The target is a DUF4442 domain-containing protein from Bacteroidota.

Target sequence: MNKLRIYYQKARGSTFYRWLFNQVLWRTVPFNHPHKLRVSGFEEDALTIEAPYKRANLNHVKGIHACLLATLCEYAVGLSLMLQIDPRQYRLLLKSIHMTYHYQVRSTVKIRWGITAGAIEEIKQALNNSDAILKTFTAEVYDVAGNHICTGEIEWQLKAWNKVTTSAP

Starting binder: SPEEIIEMLEALIEFLEDVIEDGEVSDFIEDNFGIEGDEEDKEEAVKILLEIVKSYLKAFKKANQ

Backbone model:
């Protein structure tokens, strides 16, 4: 993760590091590699991820698979948190995903998602006063024409590592 | 700048070494070159690429010292 954070910052001004970031990220999160989920936007407080229209991403009627859309929402939130929260100090655990699907889509889709440094600091302050917190984040996916395809409510549990037992499942 | 190029080549070398060590050469070759084939041939191709980049970095540093 430290290498990914460095490459993310460099990618904001370099096409080489945009390429390298995604190469490293596909090895870091191998579940997403067959689907070619690619970070295409590198903002200070937000990132953009694209899921291409390709066979590995399709359902039986050639629309983007519902579970691929859920993965995209979870991934945008999770990656954003992991880029701003040190995984050596904090444990991030996905607790639930609730999806609402608005339209079938037969094109590349994208999600732009971000969280401010102030919101991250609030989370860290809450963890000073509690063993764990649960936060739900709203994520929205759009097609190339700007249509709102689906909405994900992504619930994450956050804990400081000094409060997590190694015997937990 | 020459310093930026050196940094980029060093990052590339580290990445290619990791690809070889972790056994991810097939995915790397398919992603970047679109080539299907024997796993041993792909591994050899990535090792050759790594040696080329290392050799280039050495020459580049010498030329800019």
């Amino acid at each position: 993760m430290n290498k990914l954070r460095i490459y993310y910052q460099k990618a904001r001004g370099s096409t080489f590091y945009r390429w390298l970031f995604n190469q490293v990220l596909w090895r870091t999160v191998p579940f997403n590699h067959p689907h070619k989920l690619r970070v295409s936007g590198f903002e200070e407080d937000a990132l953009t991820i694209e899921a291409p229209y390709k066979r590995a991403n399709l359902n039986h009627v050639k629309g983007i698979h519902a579970c691929l859309l859920a993965t995209l929402c979870e991934y945008a939130v999770g990656l954003s948190l992991m880029l701003q929260i040190d995984p050596r100090q904090y444990r991030l655990l996905l607790k639930s995903i609730h999806m609402t699907y608005h339209y079938q889509v037969r094109s590349t889709v994208k999600i732009r998602w971000g969280i401010t440094a102030g919101a991250i600091e609030e989370i860290k302050q809450a963890l000073n006063n509690s063993d764990a917190i649960l936060k739900t984040f709203t994520a929205e996916v759009y097609d190339v024409a700007g249509n709102h395809i689906c909405t994900g409510e992504i619930e994450w549990q956050l804990k400081a590592w000094n409060k997590v037992t190694t015997s937990a499942p | 700048s020459p310093e930026e190029i050196i940094e980029m080549l060093e990052a590339l070398i580290e990445f290619l070494e990791d690809v070889i060590e972790d056994g991810e050469v097939s995915d790397f070759i398919e992603d970047n070159f679109g080539i299907e084939g024997d796993e041993e041939d792909k591994e050899e191709a990535v090792k050759i690429l790594l040696e080329i980049v290392k050799s280039y970095l050495k020459a580049f540093k010498k030329a800019n010292q």

All structures and binding changes here are computed predictions, and none has been checked by measurement.

## Candidate 1: Met8 to Glu, Glu36 to Arg

Binder Met8, in helix 1, rests against target Phe16 and Tyr17, while Glu36, in a loop, has no lasting target contact. With both swaps, computed binding goes down sharply, and no reliable pose emerges. A charge beside two aromatic rings is the likelier cause, but the pair cannot be separated here. The starting binder remains the working design.

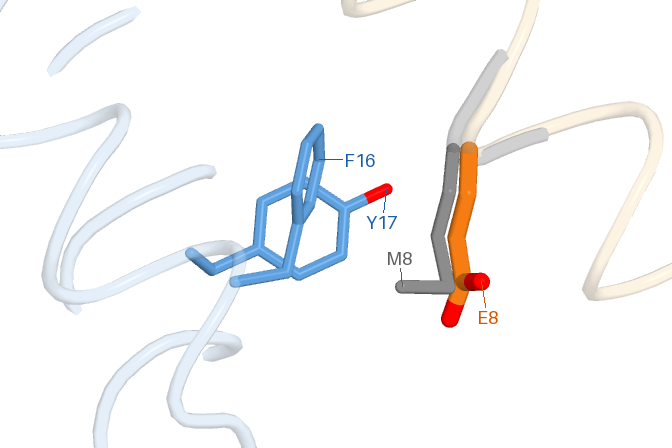
Met8 to Glu, overlaid on the earlier pose near Phe16 and Tyr17, with the old side chain gray, the new one orange and target residues blue. The close-ups each come from a single predicted structure, whose polar contacts are dashed; a bond that most other predictions lack is treated as absent in the text.

## Candidate 2: Asp18 to Tyr

Binder Asp18, in helix 1, forms a salt bridge with target Lys3. Predicted affinity decreases with the swap. Tyrosine lies against target Arg27 instead, which apparently does not repay the lost charge pair.

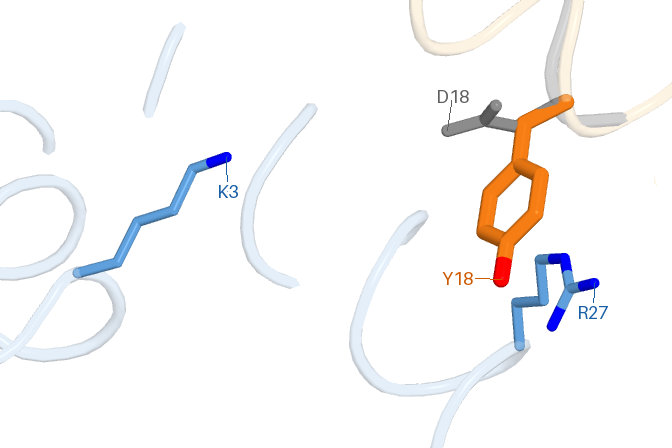
Asp18 to Tyr, with target Lys3 and Arg27.

## Candidate 3: Leu12 to Thr

Leu12, in the binder's first helix, nestles against target Phe16 and Trp19. This candidate is expected to be a much weaker binder and cannot be placed with confidence. Threonine is probably too short and polar to cover these rings.

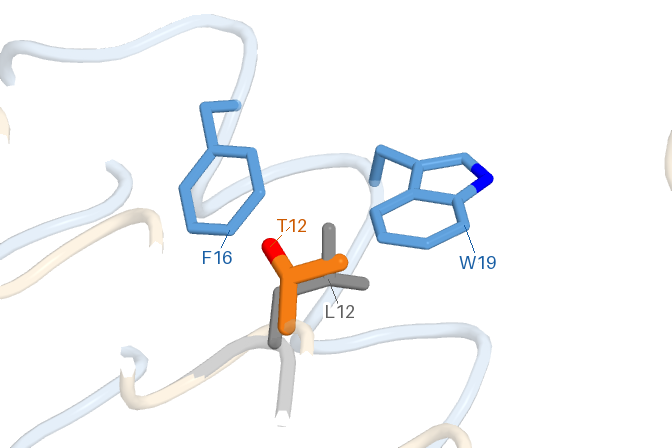
Leu12 to Thr, with target Phe16 and Trp19.

## Candidate 4: Gln65 to Ser

Gln65 ends the binder chain and makes no steady contact with the target. Computed binding is essentially unchanged. Serine stays out of the interface too, and the swap is not kept.

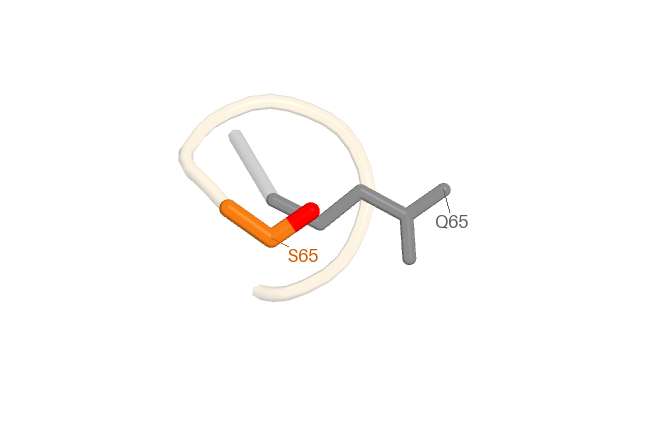
Gln65 to Ser, with no target residue near enough to draw.

## Candidate 5: Asp27 to Phe

Binder Asp27, in helix 2, sits against target His33. The modelled interface deteriorates. Phenylalanine still touches His33, so contact alone seems insufficient, and this spot may prefer an acidic group.

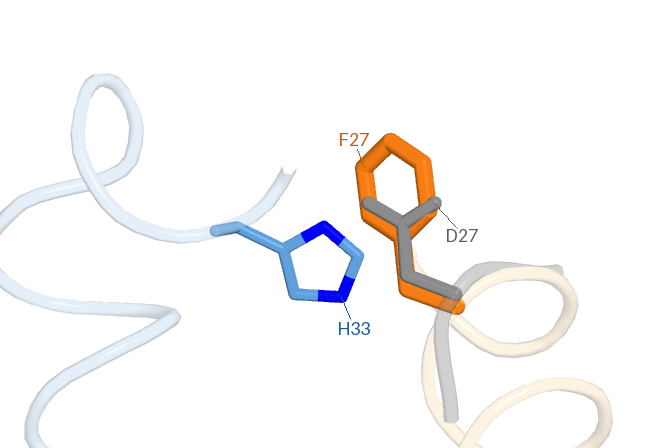
Asp27 to Phe, with target His33.

## Candidate 6: Asp22 to Glu

At the end of helix 1, binder Asp22 leans on target Arg27 and forms a salt bridge with it. Predicted affinity stays about level. Glutamate holds no steady contact, suggesting that this bridge contributes little here. Asp22 stays.

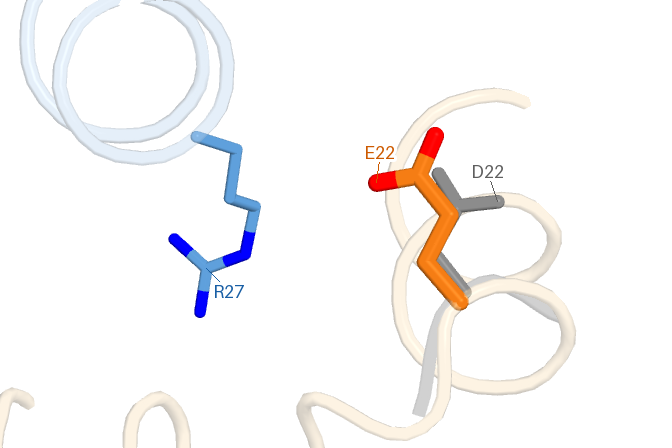
Asp22 to Glu, with target Arg27.

## Candidate 7: Asp27 to Glu, Glu44 to Lys

Binder Asp27 touches target His33, and Glu44, in helix 3, has no regular partner on the target. The candidate is predicted to bind better and becomes the working design. Glu27 keeps the His33 contact, and Lys44 stays clear of the target. A longer acid may fit better, or Lys44 may help indirectly, but neither swap can be credited alone.

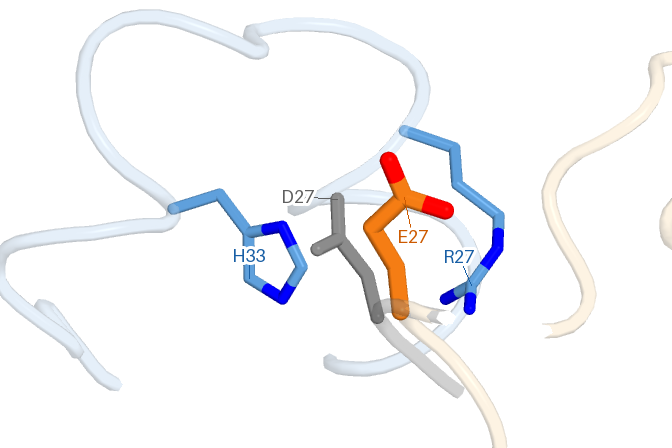
Asp27 to Glu, with target Arg27 and His33.

## Candidate 8: Phe28 to Leu

Binder Phe28, in helix 2, packs against target Trp19. Computed binding goes down steeply. Leucine only grazes Trp19 and Gln23, probably lacking the ring's reach and flat face. Binder Asp18 and Asp31 also lose salt bridges to target Lys3 and Arg27 respectively, although Asp18 and Asp22 make new polar contacts with Arg27.

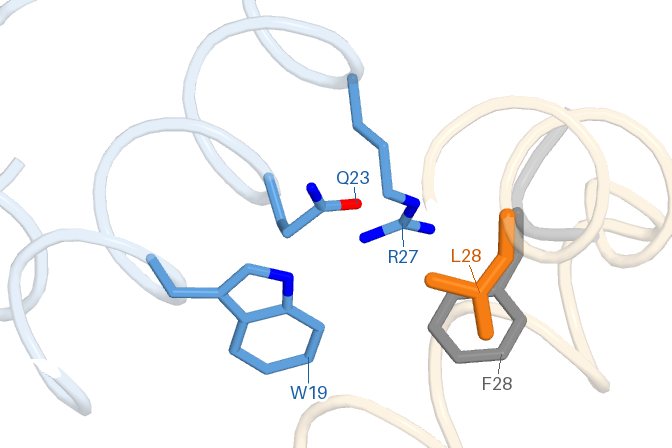
Phe28 to Leu, with target Trp19, Gln23 and Arg27.

## Candidate 9: Phe28 to Met

The same binder ring, lying against target Trp19, now gives way to a flexible side chain. A weaker binder is expected, though the drop is smaller than with leucine. Methionine merely brushes target Gln23, and binder Phe15 loses target Val24. Both results suggest that Trp19 favors an aromatic partner.

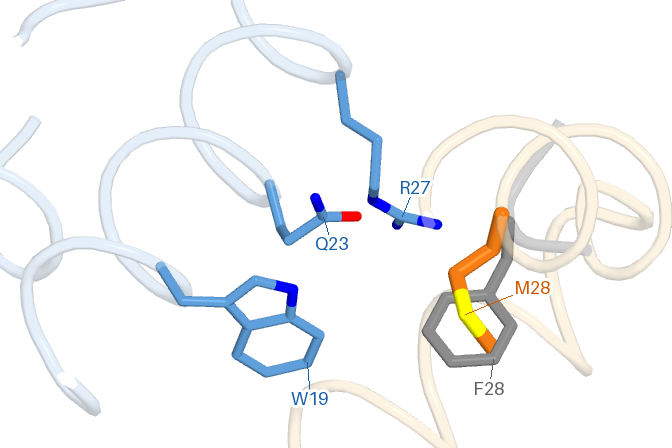
Phe28 to Met, with target Trp19, Gln23 and Arg27.

## Candidate 10: Met8 to Glu, Glu27 to Asp

Binder Met8 covers target Phe16 and Tyr17, and Glu27 touches target His33. Predicted affinity decreases. The new residues keep those partners, but binder Ala11 leaves target Tyr7, and the Asp18 and Asp31 bridges give way to other Arg27 contacts, as in candidate 8. Either swap could contribute.

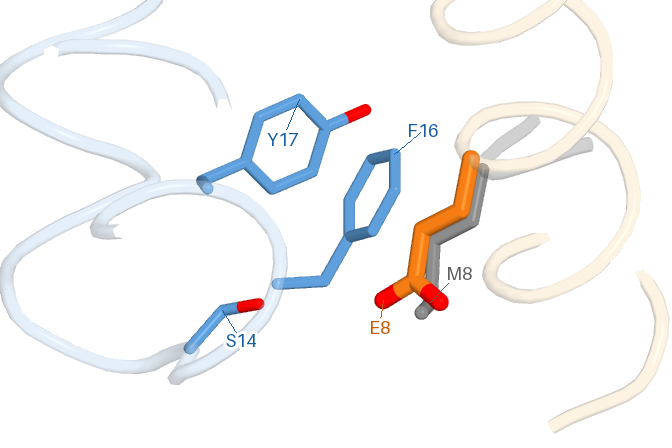
Met8 to Glu, with target Ser14, Phe16 and Tyr17.

## Candidate 11: Met8 to Glu

Here the only change is to binder Met8, the partner of target Phe16 and Tyr17. The modelled interface deteriorates severely. Glu8 retains just Phe16, and binder Ala11 again leaves target Tyr7, while the salt bridges rearrange. The aromatic patch probably accommodates a charge poorly. The contacts do not clearly explain why adding Asp27 in candidate 10 softens the loss.

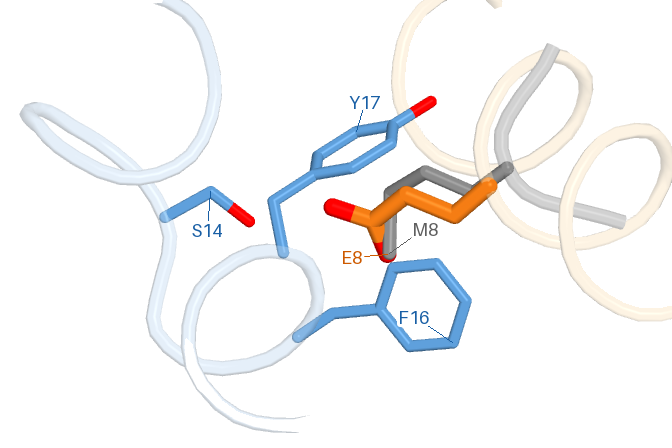
Met8 to Glu as a single swap, with target Ser14, Phe16 and Tyr17.

## Candidate 12: Phe15 to Glu, Asp41 to Glu

Binder Phe15, in helix 1, reaches target Trp19, Leu20, Gln23, Val24 and Arg27. Asp41, in helix 3, has no stable target contact. The pair is predicted to bind far worse, with no trustworthy pose. Putting an acid into this largely nonpolar site is the probable cause, though neither swap is tested alone.

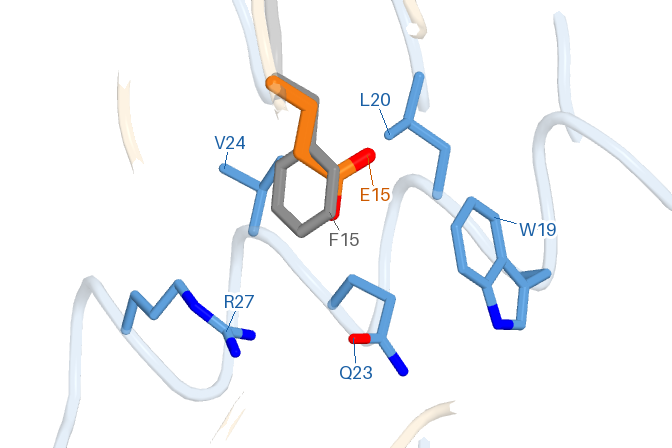
Phe15 to Glu, overlaid on the earlier pose, with target Trp19, Leu20, Gln23, Val24 and Arg27.

## Candidate 13: Asp18 to Tyr

This swap returns, now alongside Glu27 and Lys44, with binder Asp18 still paired to target Lys3. Once more, computed binding goes down. Tyrosine settles on target Arg27, and binder Ala11 loses target Tyr7. The repeat supports a preference for an acid near these basic residues.

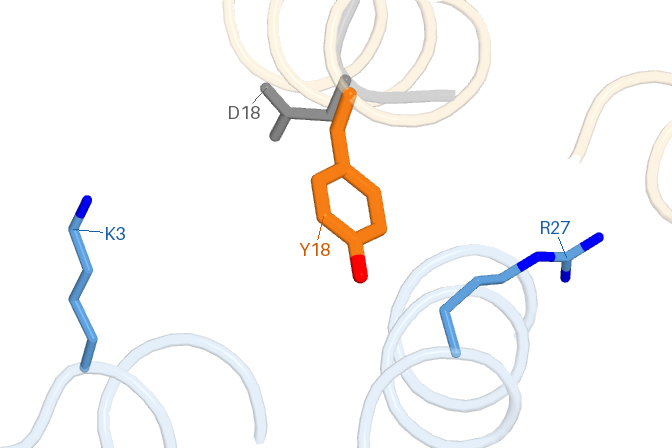
Asp18 to Tyr in the updated design, with target Lys3 and Arg27.

## Candidate 14: Ser55 to Ala

Binder Ser55 lies in helix 3, without a steady target contact. Predicted affinity hardly moves. Alanine finds no partner either, so the working design keeps serine.

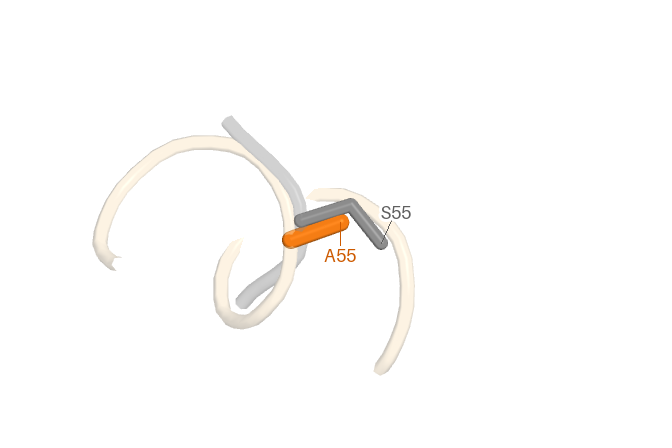
Ser55 to Ala, with no target residue close enough to show.

## Candidate 15: Glu27 to Arg

This swap reverses the charge of binder Glu27, beside target His33. The candidate is expected to be a weaker binder. Arginine still meets His33, but binder Phe15 loses target Trp19, Asp18 loses Lys3 and Asp31 loses Trp26, while Asp22 gains a bridge to target Arg27. A positive charge may sit badly on this already basic surface.

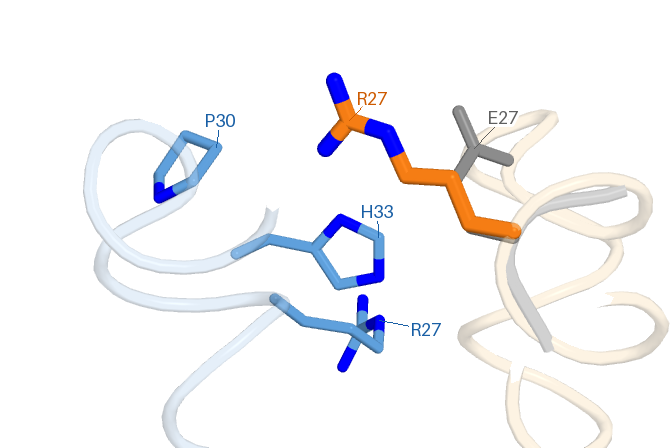
Glu27 to Arg, with target Arg27, Pro30 and His33.

## Candidate 16: Glu24 to Trp

Binder Glu24, early in helix 2, lies along target Arg27 and forms a salt bridge with it. Predicted affinity increases, and this becomes the working design. Tryptophan spreads across target Trp26, Arg27, Pro30 and His33, while binder Asp18 and Asp22 take up salt bridges with Arg27. The broad ring probably buries enough surface to outweigh the contacts given up: binder Leu12 with target Phe16, and binder Phe15 with target Trp19 and Arg27.

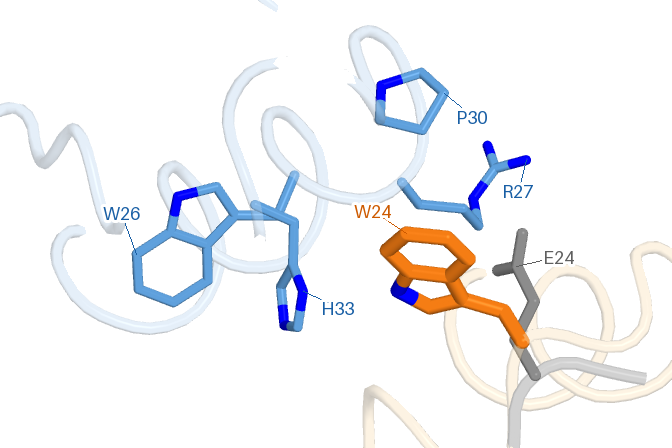
Glu24 to Trp, with target Trp26, Arg27, Pro30 and His33.

## Candidate 17: Glu27 to Asp

Binder Glu27 now shares target His33 with Trp24, and the swap shortens it by one carbon. Computed binding goes down by a wide margin. Aspartate keeps His33, but binder Trp24 loses both Trp26 and His33 on the target. The longer acid therefore matters in this setting, perhaps by helping to seat the tryptophan.

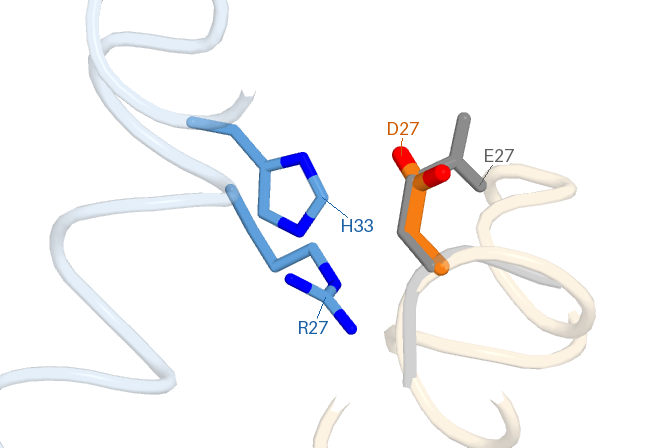
Glu27 to Asp, with target Arg27 and His33.

## Candidate 18: Leu12 to Glu

In the working design, binder Leu12 rests on target Trp19. The variant is predicted to bind much worse, and its placement is unreliable. Together with the threonine result, this suggests that the position needs a sizeable nonpolar side chain.

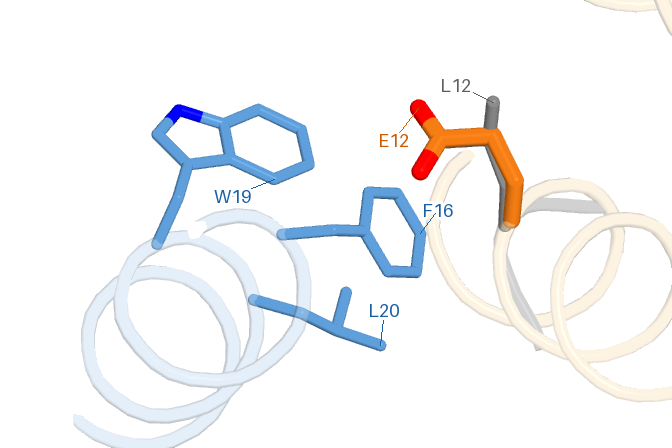
Leu12 to Glu, overlaid on the earlier pose, with target Phe16, Trp19 and Leu20.

## Candidate 19: Met8 to Glu, Trp24 to Asp

Binder Met8 contacts target Phe16 and Tyr17, while Trp24 spans target Trp26, Arg27, Pro30 and His33. The modelled interface deteriorates greatly. Glu8 keeps both rings, but Asp24 holds only Arg27, with a salt bridge. Binder Leu12 and Phe15 regain target Phe16 and Arg27 respectively, while Ala11 loses Tyr7 and Asp18 loses Arg27. Both swaps plausibly hurt, in unknown shares.

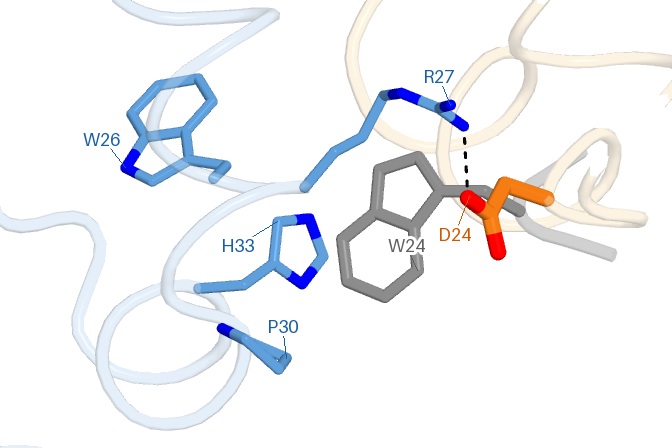
Trp24 to Asp, with target Trp26, Arg27, Pro30 and His33.

## The final design

Candidate 16 is the best overall, carrying Glu24 to Trp, Asp27 to Glu and Glu44 to Lys. It is predicted to bind far better than the starting binder, with a confidently modelled interface.

Final binder: SPEEIIEMLEALIEFLEDVIEDGWVSEFIEDNFGIEGDEEDKEKAVKILLEIVKSYLKAFKKANQ

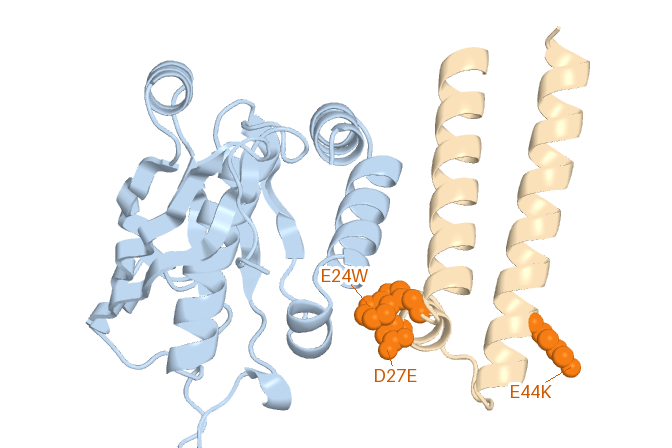
The final complex, with the target pale blue, the binder pale orange and the side chains that differ from the start as orange spheres.

## What this target wants

The predictions favor a nonpolar core on the binder's first two helices: Met8 against target Phe16 and Tyr17, Leu12 and an aromatic Phe28 against Trp19, and Phe15 against Leu20, Gln23 and Val24. They also favor a broad ring at binder position 24, covering target Trp26, Arg27, Pro30 and His33.

Around this core, acids are preferred: glutamate at binder position 27 beside target His33, and Asp18 near target Arg27. Other modelled contacts are never tested directly. Binder Glu7 and Glu14 pair with target Lys10 and Lys3, Ala11 touches Tyr7, Asp31 engages Trp26, His33 and Lys36, and Asn32 hydrogen-bonds to Trp19 and Gln23.

The predictions argue against acids at binder positions 8, 12 and probably 15, threonine at 12, losing the ring at 28, tyrosine at 18, and aspartate, phenylalanine or arginine at 27. The conservative swaps tried at 22, 55 and 65 make little predicted difference.